# Nanobody recognition of a helix and loop on an endonuclease domain

A tryptophan ends the target chain, placing a broad aromatic ring just beyond an alanine-rich helix. That helix, which also carries arginines, and a loop near the N-terminus formed the site studied here. The target was an endonuclease domain-containing protein from Geodermatophilaceae, possibly a single domain of it, and the binder was a nanobody.

Target sequence: MRLLLHRSDLPTPTAQHRVLDARGRFVAIVDFAWPERRIALEYDGRWHGEPGQFAKDRARLNRLTAAGWRVLFVTAEDMRDPALLLRRIAAALAW

Starting nanobody: DVQLQASGGGSVQAGGSLRLSCVASQNISSFLYMGWYRQVPGSQRERVALIPDVEARYAGSVEGRFTISRDNAKNSIYLQMNNLKPEDSAVYYCRAYRKRSYWGQGTQVTVSS

The predicted pose of the binder on its target:
Amino acid sequence: MRLLLHRSDLPTPTAQHRVLDARGRFVAIVDFAWPERRIALEYDGRWHGEPGQFAKDRARLNRLTAAGWRVLFVTAEDMRDPALLLRRIAAALAW
Amino acid sequence: DVQLQASGGGSVQAGGSLRLSCVASQNISSFLYMGWYRQVPGSQRERVALIPDVEARYAGSVEGRFTISRDNAKNSIYLQMNNLKPEDSAVYYCRAYRKRSYWGQGTQVTVSS
Repeated sequence: MRLLLHRSDLPTPTAQHRVLDARGRFVAIVDFAWPERRIALEYDGRWHGEPGQFAKDRARLNRLTAAGWRVLFVTAEDMRDPALLLRRIAAALAW
Repeated sequence: DVQLQASGGGSVQAGGSLRLSCVASQNISSFLYMGWYRQVPGSQRERVALIPDVEARYAGSVEGRFTISRDNAKNSIYLQMNNLKPEDSAVYYCRAYRKRSYWGQGTQVTVSS
């Protein structure tokens, strides 16, 4: 993932970006970010079936959204077509 | 080194149509996206339409009236503008993005009531 983004025509993202809310409180660390656009990109591989993990992931997403961030999730299927994935990311950054 | 040339603007009465063209000096398939923006004097440039790949996106104010399209063979994108309204009057700019933005010179659209 990191190498694909680095060698792409996209603006360079910040890896492991700390997201803060409007009061400066910690919200989350996201895999990749374009903070000027409030867009995060994350690999969707964290669901392991542990009790309560789904609720924690949803709560985290809700906090990110409340902080004004859009989160794009990258699946293994998306990685099978990297060119389309990059165009999707570019469209989100442009809009 | 990327050059974009926009054309097709003009004056039209409300309800009329215009078709804008933007020709690139390079193969347009090399850009991550292309699109149309517009600007009224004293305001920020606003998004009108984007075409990153197969699906276009539109500003809500033009959806259903404007259609963006591309012709890779002619290295061009187009904006078909139907049912034009006075509030559509602006300078229209084309944009192409690859690592950075490249902008055309703009073409004036004036819609009179």

All structures and outcomes were computed, and none was confirmed by experiment. Numbering is sequential along each chain and follows no antibody scheme. Substitutions were made in the nanobody, and each variant was compared with its parent, the best design up to that point.

## 1. F31L

F31L in CDR1 left predicted affinity essentially unchanged. F31 had hydrogen-bonded through the backbone to target R87, whereas leucine only grazed that residue. The aromatic ring appeared dispensable, but the swap brought no advantage and was not kept.

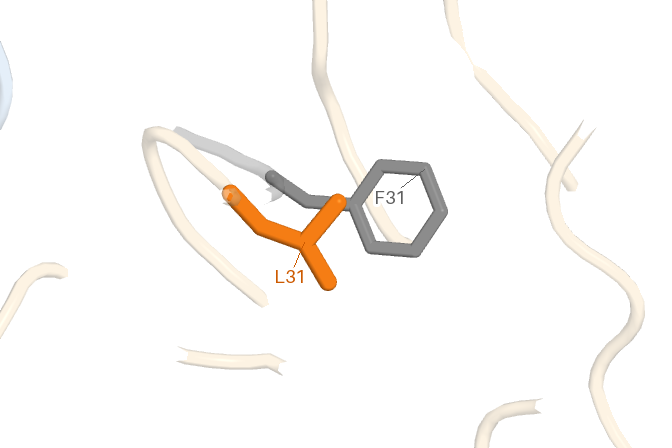
F31L, with no target residue near enough to draw; close-ups show the old side chain in gray, the new in orange and target residues in blue. Here and below, any dashes link polar atoms that lie close in one sampled model; the text follows the consensus of the predictions, so the two can differ.

## 2. L50I

L50I in CDR2 ranked level with the parent. Leucine had rested on target A94 and W95, and isoleucine rested on A91 and W95. One nonpolar contact apparently compensated for another, and the parent stayed.

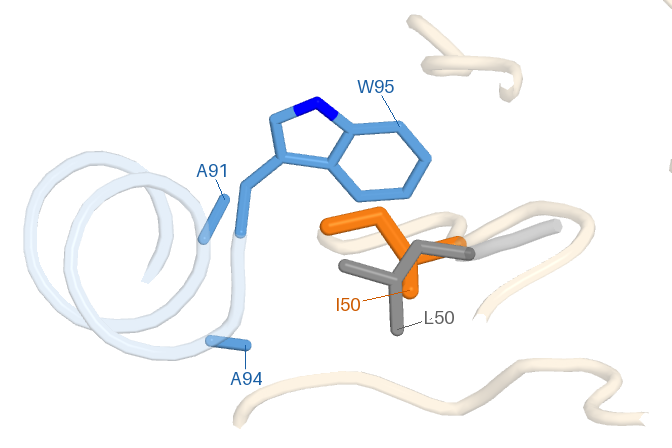
L50I with target A91, A94 and W95.

## 3. S29K, F31Y, P52L and Y97W

The combination of S29K, F31Y, P52L and Y97W was a poorer predicted binder. In the parent, S29, F31 and P52 made backbone hydrogen bonds with target R87, while Y97 in CDR3 lay against target P11. The variant had no reliable pose, so no single substitution could be blamed.

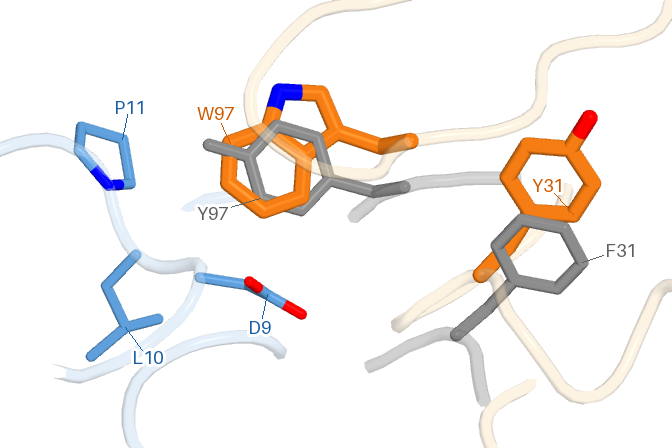
Y97W and F31Y with target D9, L10 and P11.

## 4. F31S, L32R, D53E and Y97K

Together, F31S, L32R, D53E and Y97K were expected to reduce affinity. L32 in CDR1 had contacted target D9, L10 and A90. Arginine may have been a poor fit for this partly nonpolar patch, but the binding geometry was too uncertain to tell.

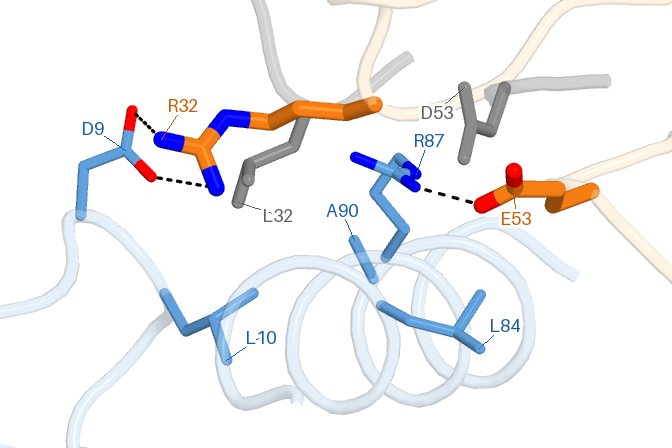
L32R and D53E with target D9, L10, L84, R87 and A90.

## 5. F31W, L32F, Y33R and L50V

A variant carrying F31W, L32F, Y33R and L50V came out behind in the prediction. Y33 in CDR1 had covered target A90 and A94, whose methyl groups offer a charged side chain no partner. That mismatch was one possible cause, although no dependable complex emerged.

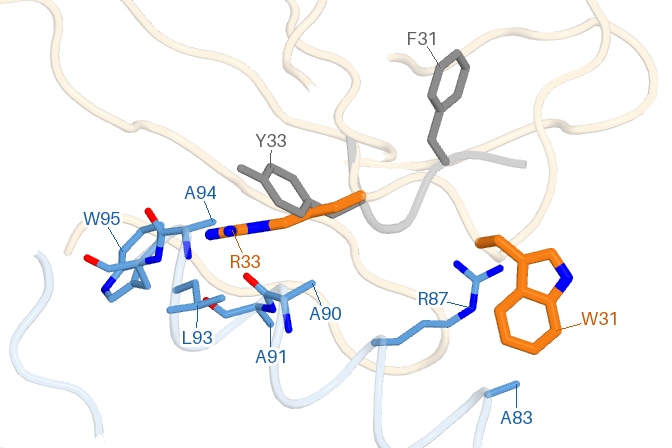
F31W and Y33R, laid onto the parent's pose, with target R87, A90, A91 and A94.

## 6. L32G and L50F

L32G paired with L50F ranked worse. Glycine removed the side chain that had reached target D9, L10 and A90, while phenylalanine added bulk at the position facing target A94 and W95. Without a trustworthy pose, their effects could not be separated.

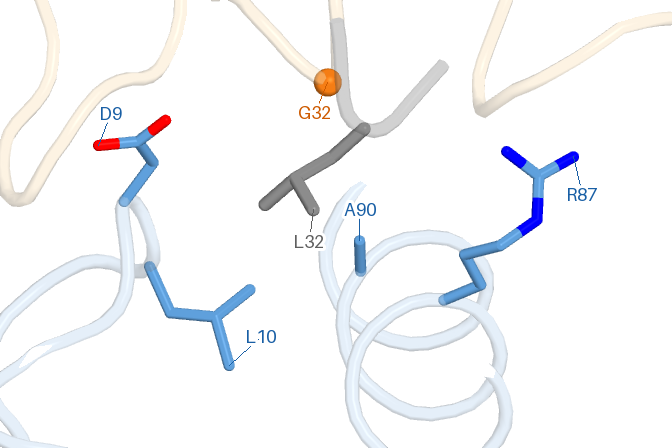
L32G with target D9, L10, R87 and A90.

## 7. A59W and K99M

A59W with K99M was a poorer predicted binder. A59 in CDR2 had just brushed target W95, and K99 in CDR3 had lain against target D9, sharing a main-chain hydrogen bond with it. The variant could not be placed with confidence, leaving the cause open.

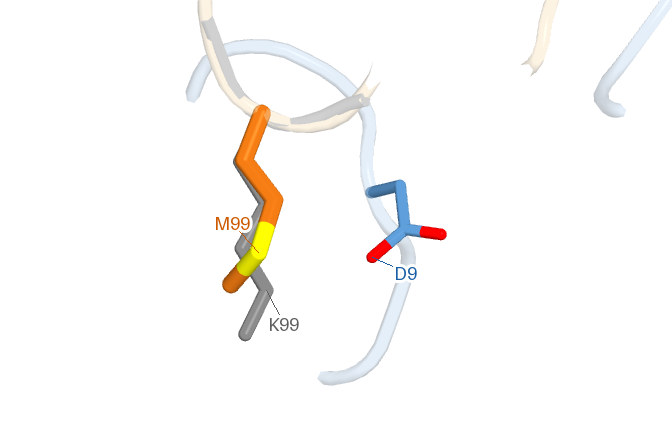
K99M, laid onto the parent's pose, with target D9.

## 8. L32I and L50F

L32I and L50F together fell behind in the prediction, again without a reliable pose. Isoleucine's branch near the backbone may have fitted poorly against target L10 and A90. However, L50F was shared with variant 6 and could have contributed to both results.

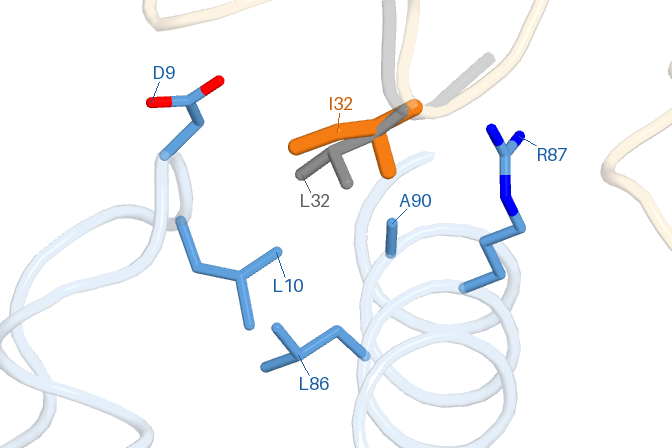
L32I with target D9, L10, L86, R87 and A90.

## 9. K99H

K99H made no appreciable difference to the ranking. Histidine preserved both the packing and the main-chain hydrogen bond with target D9, suggesting that this contact did not require lysine's charge. The starting design remained the parent.

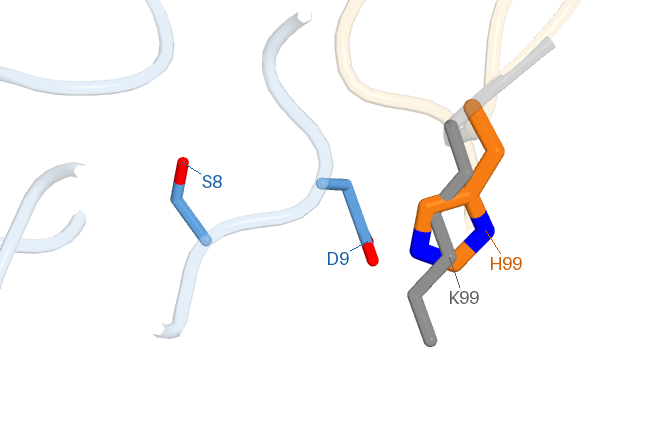
K99H with target S8 and D9.

## 10. L32Y

L32Y was expected to enhance affinity greatly. Tyrosine retained leucine's contacts with target D9, L10 and A90, extended to L86 and R87, and hydrogen-bonded to the backbone of D9. Elsewhere, nanobody Y33 gained contact with target A91, and nanobody R98 formed a salt bridge with target D9.

A ring tipped with a hydroxyl can cover nonpolar surface while satisfying a backbone polar group, which probably let this residue span the target's helix and loop. The variant became the parent.

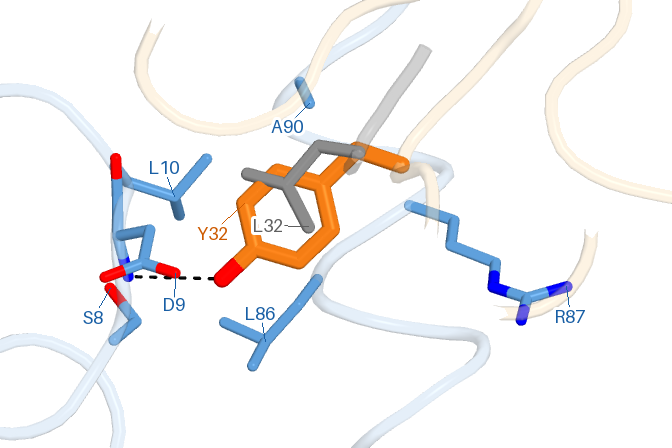
L32Y with target S8, D9, L10, L86, R87 and A90.

## 11. Y33F and L50F

Y33F combined with L50F ranked far worse than the new parent. Y33 and L50 had together covered target A90, A91, A94 and W95. Phenylalanine would seem suited to such a nonpolar surface, yet no credible pose was found, and the contacts offered no explanation.

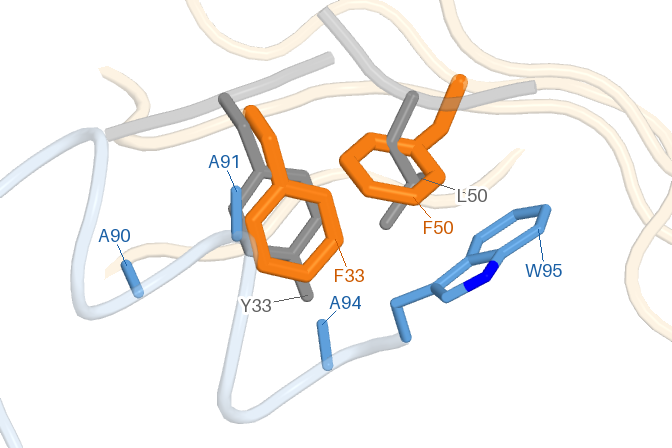
Y33F and L50F with target A90, A91, A94 and W95.

## 12. Y33F

Y33F alone was a poorer predicted binder. The ring still lay on target A90, A91 and A94, but other contacts loosened. Nanobody Y32 lost target L86, framework R47 lost its hydrogen bond to the backbone of target A94, and nanobody R98 no longer packed against target D9. In this parent, removing the hydroxyl may have subtly shifted the nanobody's seating.

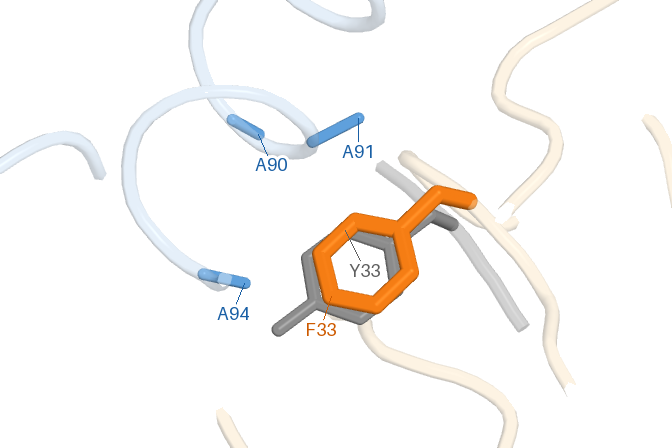
Y33F with target A90, A91 and A94.

## 13. F31Y and Y33L

F31Y with Y33L was expected to reduce affinity sharply, and yielded no dependable pose. F31 had made only marginal contact with target R87 in the parent. Losing the ring at position 33, over the target's alanines, was therefore the likelier cause, though it was not isolated.

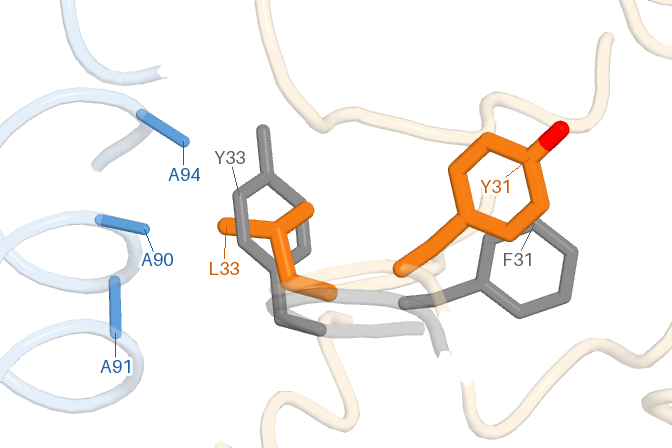
Y33L and F31Y with target A90, A91 and A94.

## 14. D53Y and R57T

The CDR2 substitutions D53Y and R57T came out behind in the prediction. Position 53 still contacted target L84, and threonine kept the contact with target W95 while removing a positive charge near target R70. Nanobody R98 lost its packing on target D9. These changes did not clearly explain the result, but relieving the like-charge pairing was not enough here.

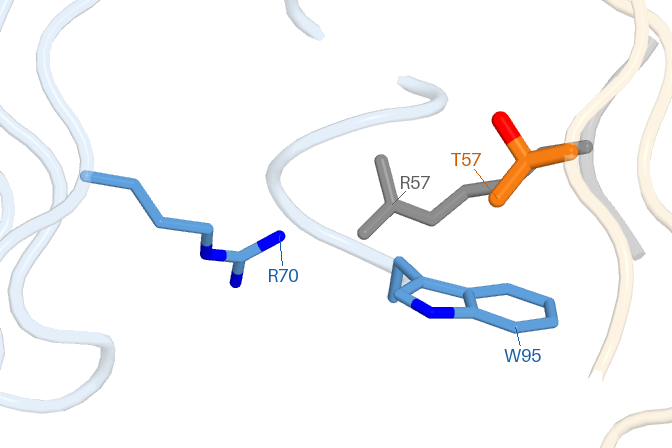
R57T with target R70 and W95.

## 15. S29D, Y33F, L50F and R57I

The combination of S29D, Y33F, L50F and R57I ranked better and became the parent. D29 kept the backbone hydrogen bond to target R87 and added a salt bridge with it. F33 stayed on the target's alanines, while F50 added target A91 to its contacts with A94 and W95. I57 removed the charge near target R70 and packed against both A91 and W95. Nanobody R47 lost its hydrogen bond to target A94.

The same two phenylalanines had fared badly in variant 11, so S29D, R57I or both evidently changed the balance. Better charge matching and wider nonpolar coverage were plausible reasons.

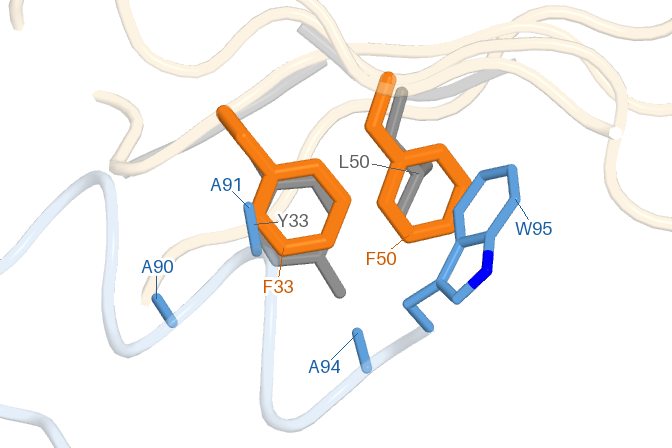
Y33F and L50F with target A90, A91, A94 and W95.

## 16. Y32V and F50L

Y32V with F50L was a much poorer predicted binder and had no reliable pose. Valine could neither match tyrosine's reach across target L10, L86 and A90 nor supply its hydrogen bond to D9. This agreed with variant 10, although losing the ring beside target W95 may also have mattered.

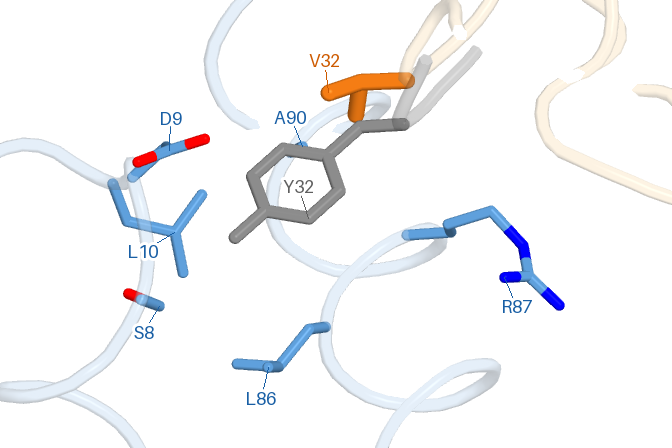
Y32V with target S8, D9, L10, L86, R87 and A90.

## 17. P52Y and E55I

P52Y and E55I, both in CDR2, were together expected to enhance affinity and were kept. Y52 gave up proline's backbone hydrogen bond to target R87, but retained packing on R87, R88 and A91 and reached L84. I55 made no persistent contact, and the salt bridges from E55 to target R88 and from D29 to target R87 disappeared. Broader packing may have outweighed these losses, since exposed salt bridges often contribute little, but neither substitution was tested alone.

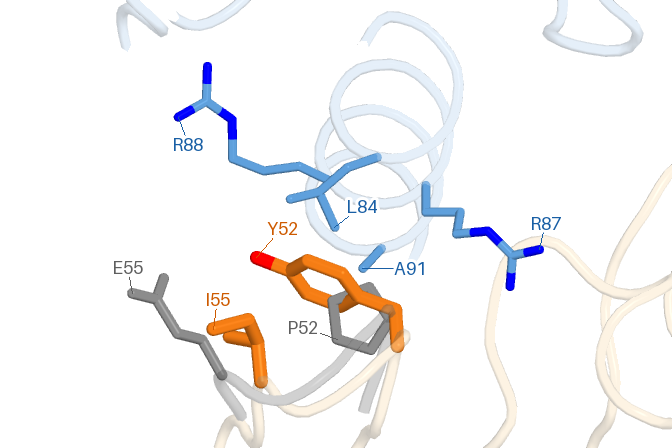
P52Y and E55I with target L84, R87, R88 and A91.

## The resulting design

Variant 17 was the best overall, carrying S29D, L32Y, Y33F, L50F, P52Y, E55I and R57I. It ranked far better than the starting nanobody, and its interface was predicted with confidence.

Final nanobody: DVQLQASGGGSVQAGGSLRLSCVASQNIDSFYFMGWYRQVPGSQRERVAFIYDVIAIYAGSVEGRFTISRDNAKNSIYLQMNNLKPEDSAVYYCRAYRKRSYWGQGTQVTVSS

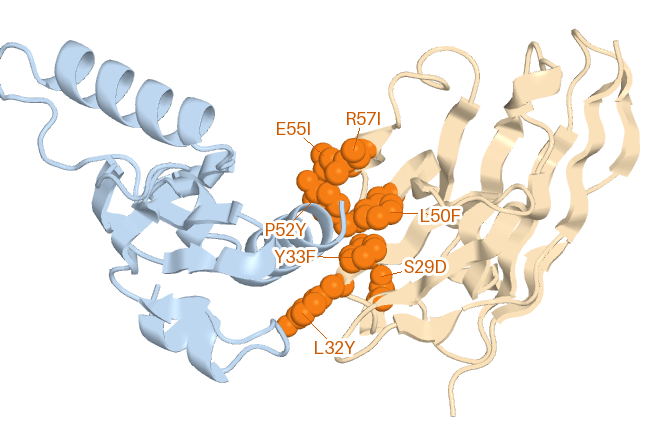
The final complex, with the target in pale blue, the nanobody in pale orange and side chains that differ from the start as orange spheres.

## What the target wants

Above all, the predictions favored tyrosine at nanobody position 32, packed against the target's helix and hydrogen-bonded to the backbone of its D9. They also favored broad, largely nonpolar coverage of that helix: aromatic rings at positions 33 and 50 over target A90, A91, A94 and W95, isoleucine at 57 against W95, and tyrosine at 52 along L84, R87 and R88. These choices were supported mainly in combination.

Polar contacts completed the modelled interface. Nanobody residues 29 and 31 made backbone hydrogen bonds with target R87, R47 bonded to the backbone of target W95, and R98 paired with target D9. Positions 31 and 99 each tolerated a replacement.

The predictions argued against small or charged residues at position 32 and nonaromatic ones at 33, although all were tested alongside other changes. They also discouraged introducing phenylalanine at 33, alone or with F50, without the accompanying substitutions at 29 and 57.